The target was a MafI family immunity protein from Mannheimia, or possibly one domain of it, and the binder was a nanobody (VHH) of 118 residues.

Target sequence: MKKLLRYLDRVLPIEDINNADDFINYQEYGIALELICVQLYEYDKAIDHHTKNLILELILDMNLNEELVDGIRLGDTPDSASVHASAI

Starting nanobody: EVQLQESGGGLVQAGGSLRLSCAASGSSVSIYSAGWYRQAPGKQREVVAVIYGGGNTKYVDSVKGRFTISRDNAKNTVYLQMNSLKPEDTAVYYCNVLVKSGRFYAEWGKGTLVTVSS

Predicted structure:
């Protein structure tokens, strides 16, 4: 979970990162992951294939709704994504 | 802004029941997922029960079979039905929600005291 937040630090607004981290501090990883997924969709943020697979893996481990990832766009190749920072 | 109103706490004898409510209010507000947490004096806040956006639930082992989390989407309210209460359940109970009002927000309630006497 903490590694996932570090990947998303430039993708999601700091308020969402802080809220997800707060849930993690109370050991509620499921709601933290739900928050991440719904906000990636709401802001129409793209993530790479590895990040999307990690999210899906965590969703399955936590027995959450797999549809959480269905609306999240895959971005360009990782090299292209690293050059174009998402808006904050 | 989203506001949470907790209710249903109080004093009850061991073996009794209480139903906690957590109502979200605001412009075009809806609850996506929610949890109940509790903090006894001198202890850390712990998760009690969670209901996720897909409807599945999770409980701490000490309340399984006694507590039930549920929600009423039409009323934007989350409930914790607490049966067979024990003195060990004495704590301040907090609701915490992932709620949408324009954007998604995480909000904490102010807490409601539950006291279970022997």

The site was largely helical. It combined the target's nonpolar F23, I31, L35 and V38 with its acidic E34 and E42, bordered by loops carrying Q27, E28 and N63 to N65. Positions are numbered sequentially along each chain, without an antibody numbering scheme. All structures and outcomes here were computed, and no affinity was measured. Each mutant was built from the running best, initially the starting nanobody, and compared with it.

The first mutant combined G35W in CDR1 with V97W in CDR3, and the predicted effect was negative. G35 had only grazed target I31, and V97 had no lasting contact. The mutant could not be placed reliably on the target, perhaps because two bulky tryptophans crowded the interface or the nanobody's own fold.

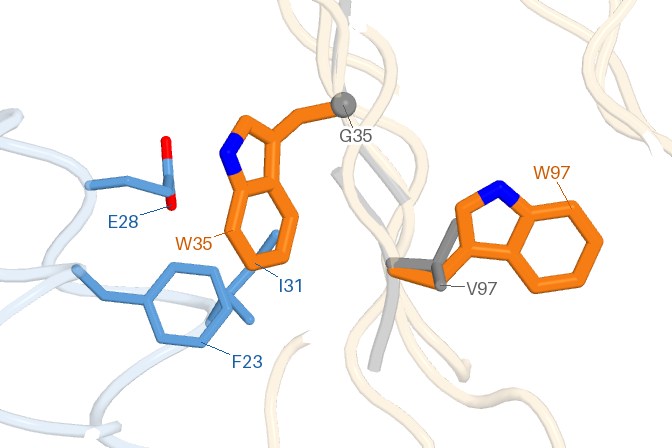
G35W and V97W overlaid on the earlier pose near target F23, E28 and I31, with old side chains gray, new ones orange and target residues blue. Throughout, dashed lines are the polar contacts of just the one model drawn; some don't hold up in repeat predictions, and the text doesn't count them.

With Y32F and S33P in CDR1 and Y52W in CDR2, the modelled interaction got much weaker. Y32 had rested against target E34, V38 and L68, and S33 had hydrogen-bonded to E34. Y52 had hydrogen-bonded to target E28 while packing against it and G30, I31, E34 and L64. No dependable pose emerged, but the replacements removed three hydroxyl groups, two of which had plausibly anchored the nanobody to glutamates.

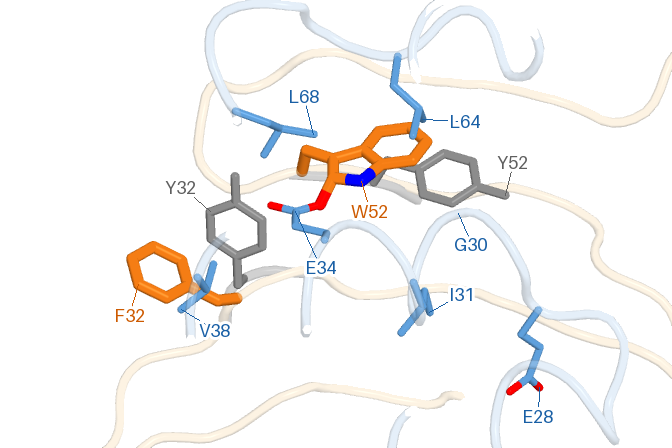
Y52W and Y32F with target E28, G30, I31, E34, V38, L64 and L68.

The mutant carrying N56Y and K58N in CDR2 and F104M in CDR3 underperformed in silico. N56 had hydrogen-bonded to the backbone of target N63, K58 had formed a salt bridge with E28, and F104 had lain against V38 and Q39. The new pose was uncertain, and the loss of a positive charge or an aromatic ring could have contributed.

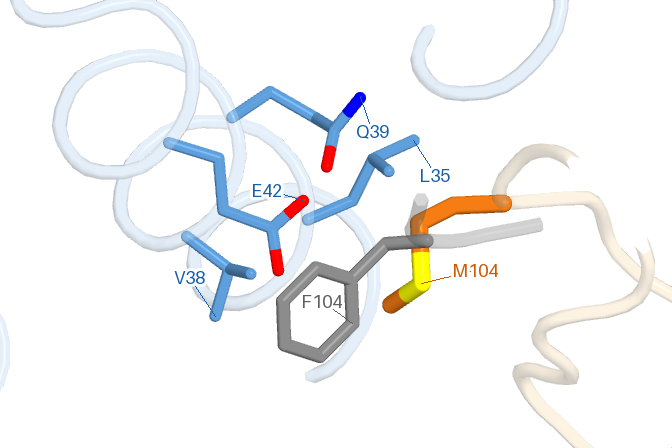
F104M beside target L35, V38, Q39 and E42.

N96S and G102R, both in CDR3, left the modelled interaction about the same. The shorter serine gave up most of the packing of N96 on target F23. Arginine, like the glycine before it, only brushed target E42, so the added charge found no salt bridge.

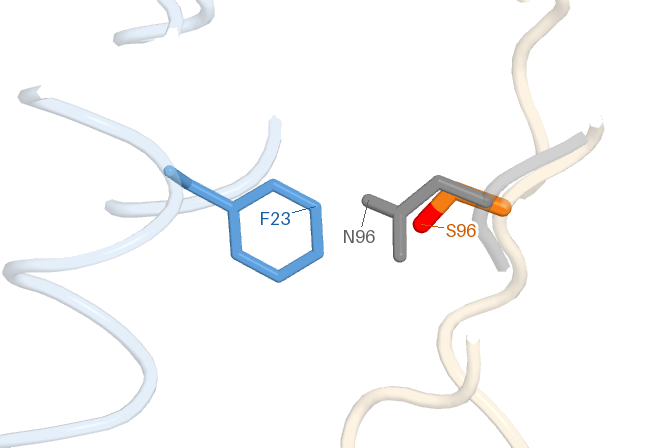
N96S beside target F23.

Y52N and G53N in CDR2 made a poorer predicted binder. Y52 had spread across the target around I31, while the backbone of G53 had hydrogen-bonded to target E34. The new contacts could not be established, but asparagine lacks the reach of tyrosine and allows fewer backbone shapes than glycine.

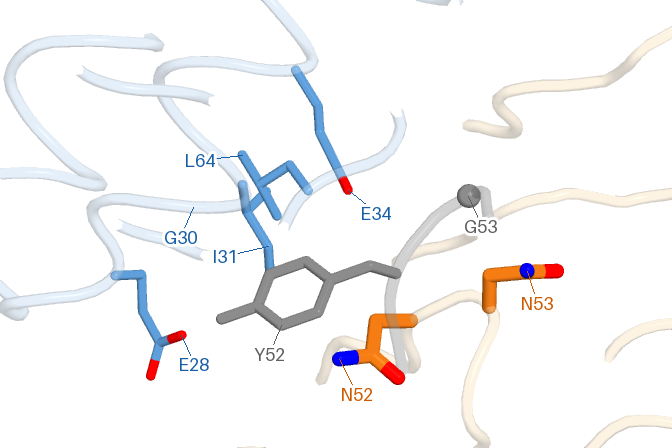
Y52N and G53N with target E28, G30, I31, E34 and L64.

The predicted effect of Y52Q in CDR2, with N96H and F104L in CDR3, was negative. This mutant lost the rings that had covered target I31 and V38, changed the residue against F23, and had no trustworthy pose. Glutamine can hydrogen-bond, but probably could not supply the broad packing face of tyrosine.

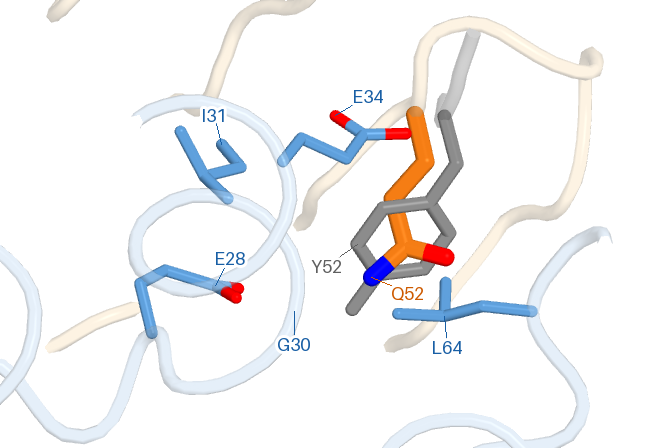
Y52Q with target E28, G30, I31, E34 and L64.

G54N and K58R in CDR2, with F104Y in CDR3, gave a comparable predicted binder. G54 had scarcely met target N65, whereas N54 hydrogen-bonded to the backbone of N63. R58 kept the salt bridge to target E28 and added a hydrogen bond to the backbone of Q27. Y104 still packed on target V38 but no longer on Q39. Elsewhere, nanobody Y32 gained a hydrogen bond to target N65 but left V38, and nanobody A106 left target N19. Gains and losses may have cancelled.

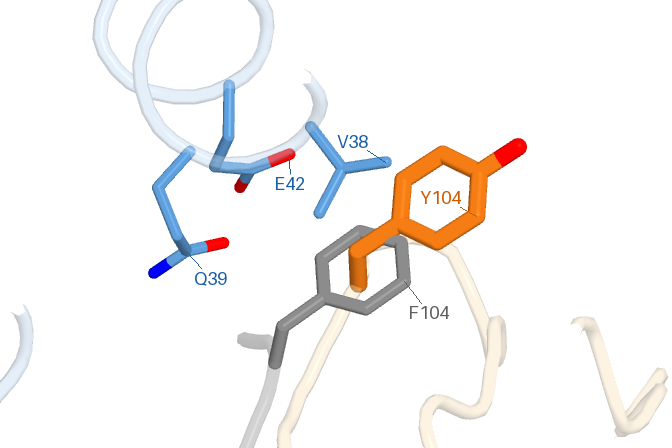
F104Y beside target V38, Q39 and E42.

S33D in CDR1, combined with Y52N and G53S in CDR2, underperformed badly in silico. All three original residues had contacted target E34. No reliable pose was found, though an aspartate in place of a hydrogen-bond donor would be expected to repel that glutamate.

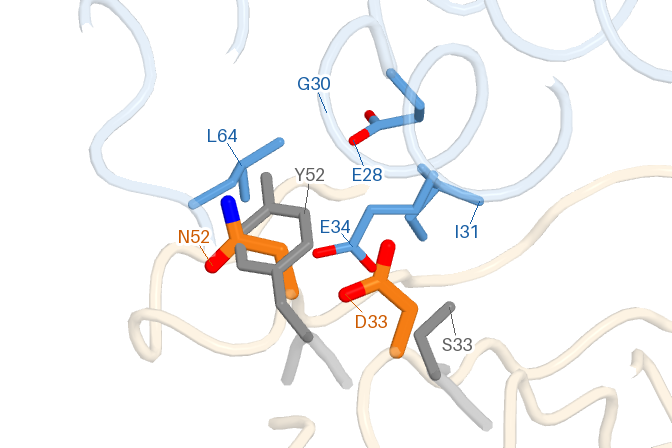
Y52N and S33D with target E28, G30, I31, E34 and L64.

The modelled interaction got weaker with Y52L in CDR2 and R103K in CDR3. Leucine remained hydrophobic but could not make the hydrogen bond from Y52 to target E28, and lysine replaced an arginine that had hydrogen-bonded to target Y43. With the pose unresolved, neither replacement could be singled out.

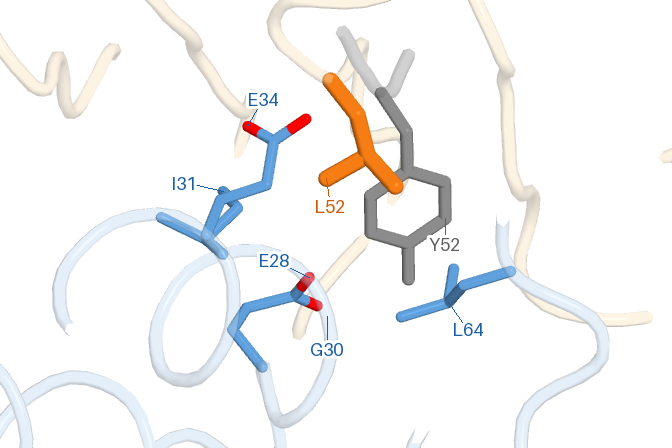
Y52L with target E28, G30, I31, E34 and L64.

S33D in CDR1, with L98V and F104Y in CDR3, produced a far poorer predicted binder. S33 had hydrogen-bonded to target E34, L98 had packed on E34 and L35, and F104 on V38 and Q39. This mutant also lacked a credible pose. Charge repulsion at position 33 was again a possible cause, as was the shorter reach of valine.

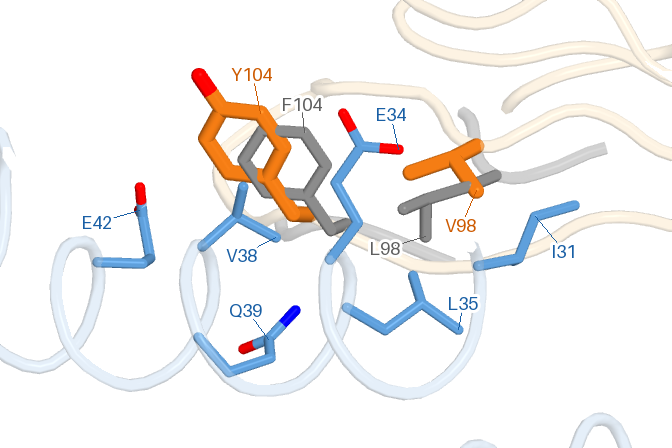
F104Y and L98V with target I31, E34, L35, V38, Q39 and E42.

For Y52T in CDR2 and R103T in CDR3, the predicted effect was strongly negative. The original residues had reached target E28 and Y43, respectively. The mutant's placement was unclear, but threonine was probably too short to stand in for either, despite its hydroxyl.

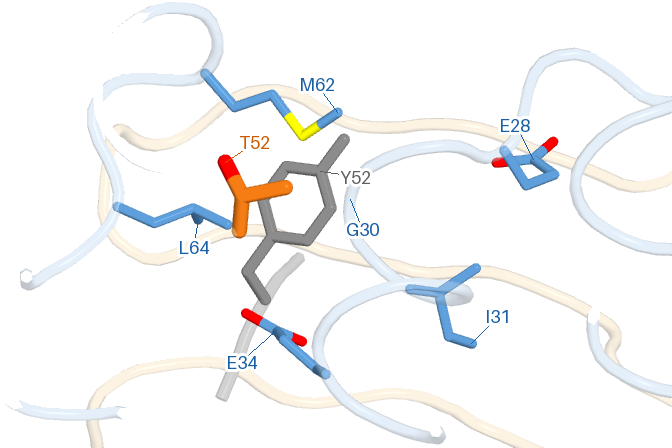
Y52T with target E28, G30, I31, E34, M62 and L64.

The CDR1 mutant with Y32I and S33K fell far short of the running best in silico. It gave up the ring against target E34, V38 and L68 and the serine bonded to E34, and settled into no convincing pose. Lysine might seem a natural partner for glutamate, but this position may have had room only for a small residue.

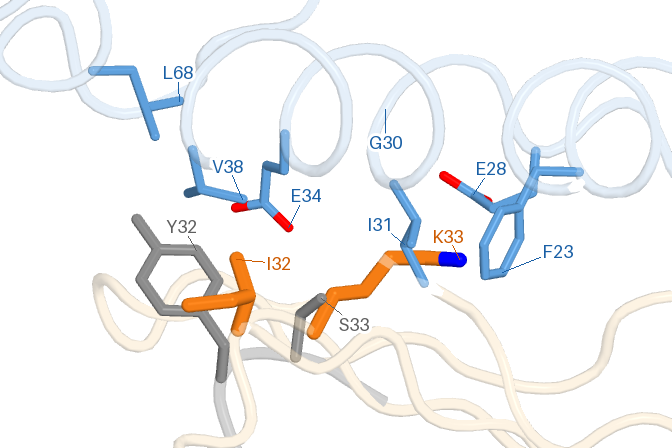
Y32I and S33K overlaid on the earlier pose near target F23, E28, G30, I31, E34, V38 and L68.

V97Y and R103M in CDR3 weakened the modelled interaction. V97 had made no steady contact, and methionine could not reproduce the hydrogen bond from R103 to target Y43. Without a dependable pose, the cause remained open. The starting nanobody was still the running best.

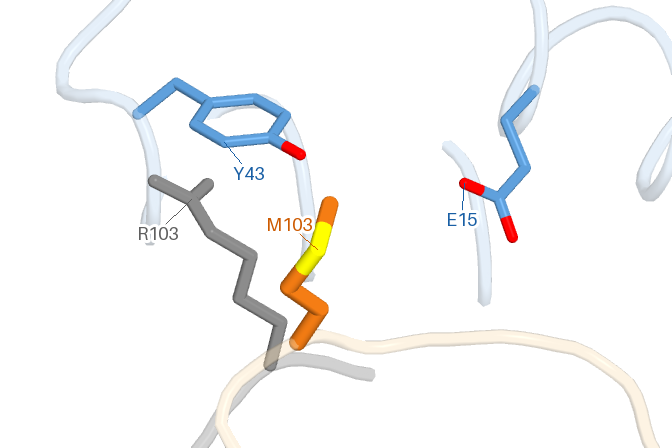
R103M overlaid on the earlier pose near target E15 and Y43.

F104Y and A106V in CDR3 gave a far better predicted binder. Where F104 had packed on target V38 and Q39, Y104 packed on V38 and E42 and hydrogen-bonded through its backbone to Q39. V106 kept the contacts of alanine with target N19 and F23 and also reached L35, although nanobody Y32 lost its packing on V38. The extra methyl groups of valine plausibly filled a nonpolar gap, but A106V was never tested alone. Both replacements were carried forward as the new running best.

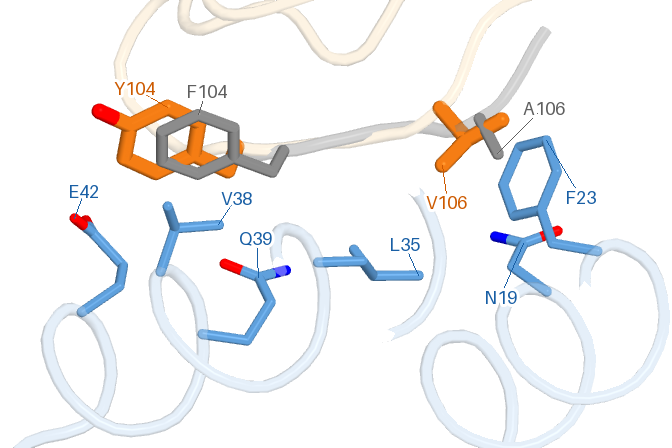
F104Y and A106V with target N19, F23, L35, V38, Q39 and E42.

The mutant adding G54N and K58R in CDR2 and K100R in CDR3 outperformed the running best in silico. In place of the glancing contacts of glycine, N54 hydrogen-bonded to the backbone of target N63 and packed on L64. R58 added a hydrogen bond to the backbone of target Q27, and both arginines preserved the lysines' salt bridges, R58 with E28 and R100 with E42. The two CDR2 replacements had earlier appeared in a mutant that brought no gain, so any benefit may have depended on the accompanying residues. All three were kept in the new running best.

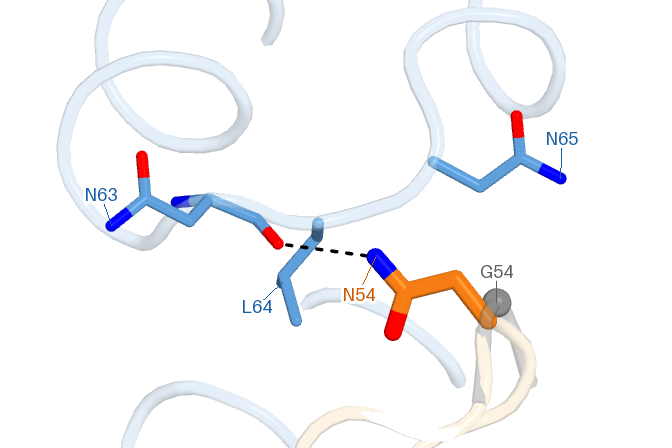
G54N beside target N63, L64 and N65.

V50D in CDR2 and R100K in CDR3 made the modelled interaction much weaker. V50 had packed on target E28 and I31, whereas D50 put a negative charge close to E28. Nanobody Y52 lost its hydrogen bond and packing with that glutamate, and framework Y37 came off target F23. K100 also failed to keep the salt bridge to target E42. Since lysine had formed that bridge in earlier designs, repulsion at position 50 may have disturbed the wider interface.

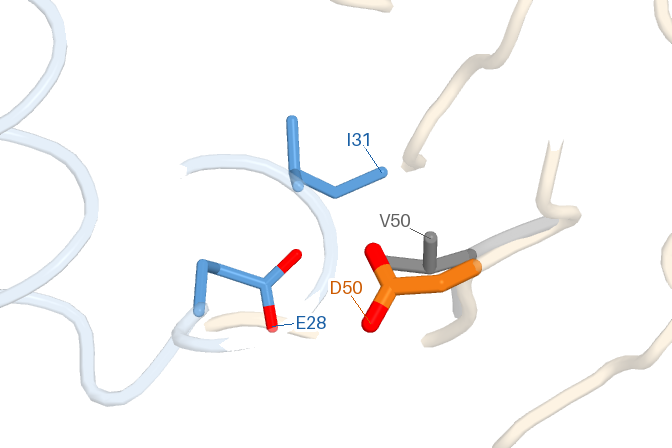
V50D beside target E28 and I31.

Restoring starting residues with N54G and R58K in CDR2 and Y104F in CDR3 had a negative predicted effect. The hydrogen bonds from positions 54 and 58 to the backbone of target N63 and Q27 disappeared, along with packing on L64, though K58 still paired with E28. F104 retained both the packing on target V38 and the backbone hydrogen bond to Q39. The contacts therefore pointed toward CDR2 as the source of the loss, without proving it.

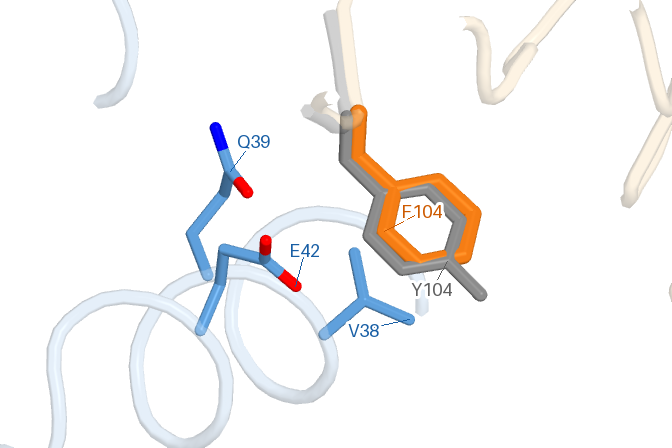
Y104F beside target V38, Q39 and E42.

The mutant with N54D and R58K in CDR2 and R103K in CDR3 was a much poorer predicted binder. D54 lay against target N65 and lost the contacts with N63 and L64, consistent with aspartate lacking the donor group of asparagine. K58 lost the bond to target Q27 and hardly reached E28. R103 had by then only skimmed target E15 and E42, and K103 had no stable contact. Nanobody Y32 regained target V38, while nanobody L98 lost it.

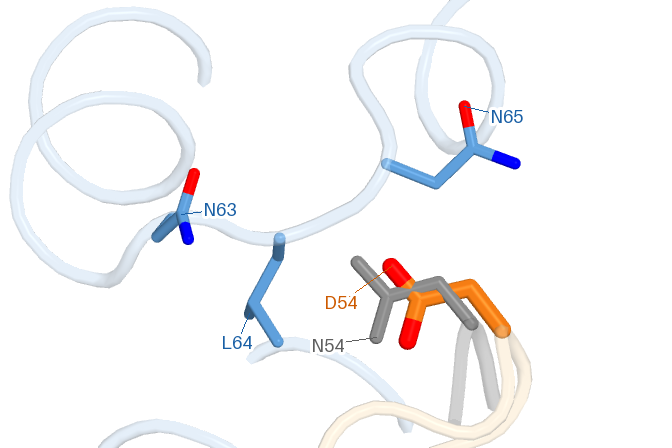
N54D beside target N63, L64 and N65.

The best design overall thus carried G54N, K58R, K100R, F104Y and A106V. It was a far better predicted binder than the start, with a confidently modelled interface.

Final nanobody: EVQLQESGGGLVQAGGSLRLSCAASGSSVSIYSAGWYRQAPGKQREVVAVIYGNGNTRYVDSVKGRFTISRDNAKNTVYLQMNSLKPEDTAVYYCNVLVRSGRYYVEWGKGTLVTVSS

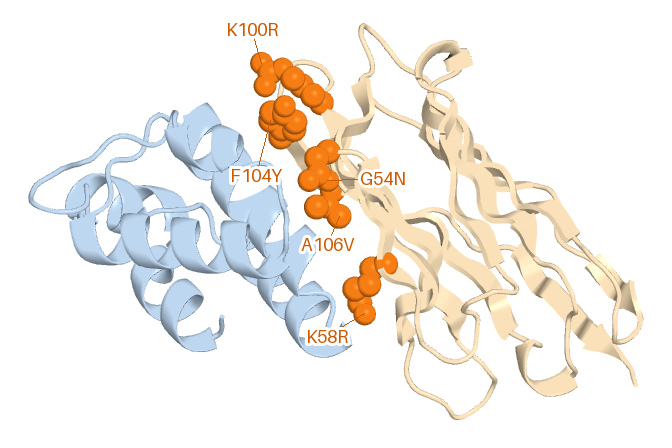
The final complex, with the target pale blue, the nanobody pale orange and side chains that differ from the start as orange spheres.

For this target, the predictions favored nonpolar coverage of the helices: valine at nanobody position 106 against target F23 and L35, leucine at 98 and an aromatic ring at 104 against V38, and valine at 50 against I31. Framework Y37, R45 and W108 covered target Y26. The target's glutamates were best met by the hydroxyls of nanobody S33 and Y52, the backbone of G53, and arginines at 58 and 100, with the ring of Y32 alongside E34. Asparagines at 54 and 56 suited the backbone of target N63.

The predictions disfavored mutants with aspartate at nanobody positions 33, 50 or 54, bulky aromatics at 35 or 97, or any tested replacement of Y52 or S33. Because replacements always came in groups, these preferences were inferences from combinations.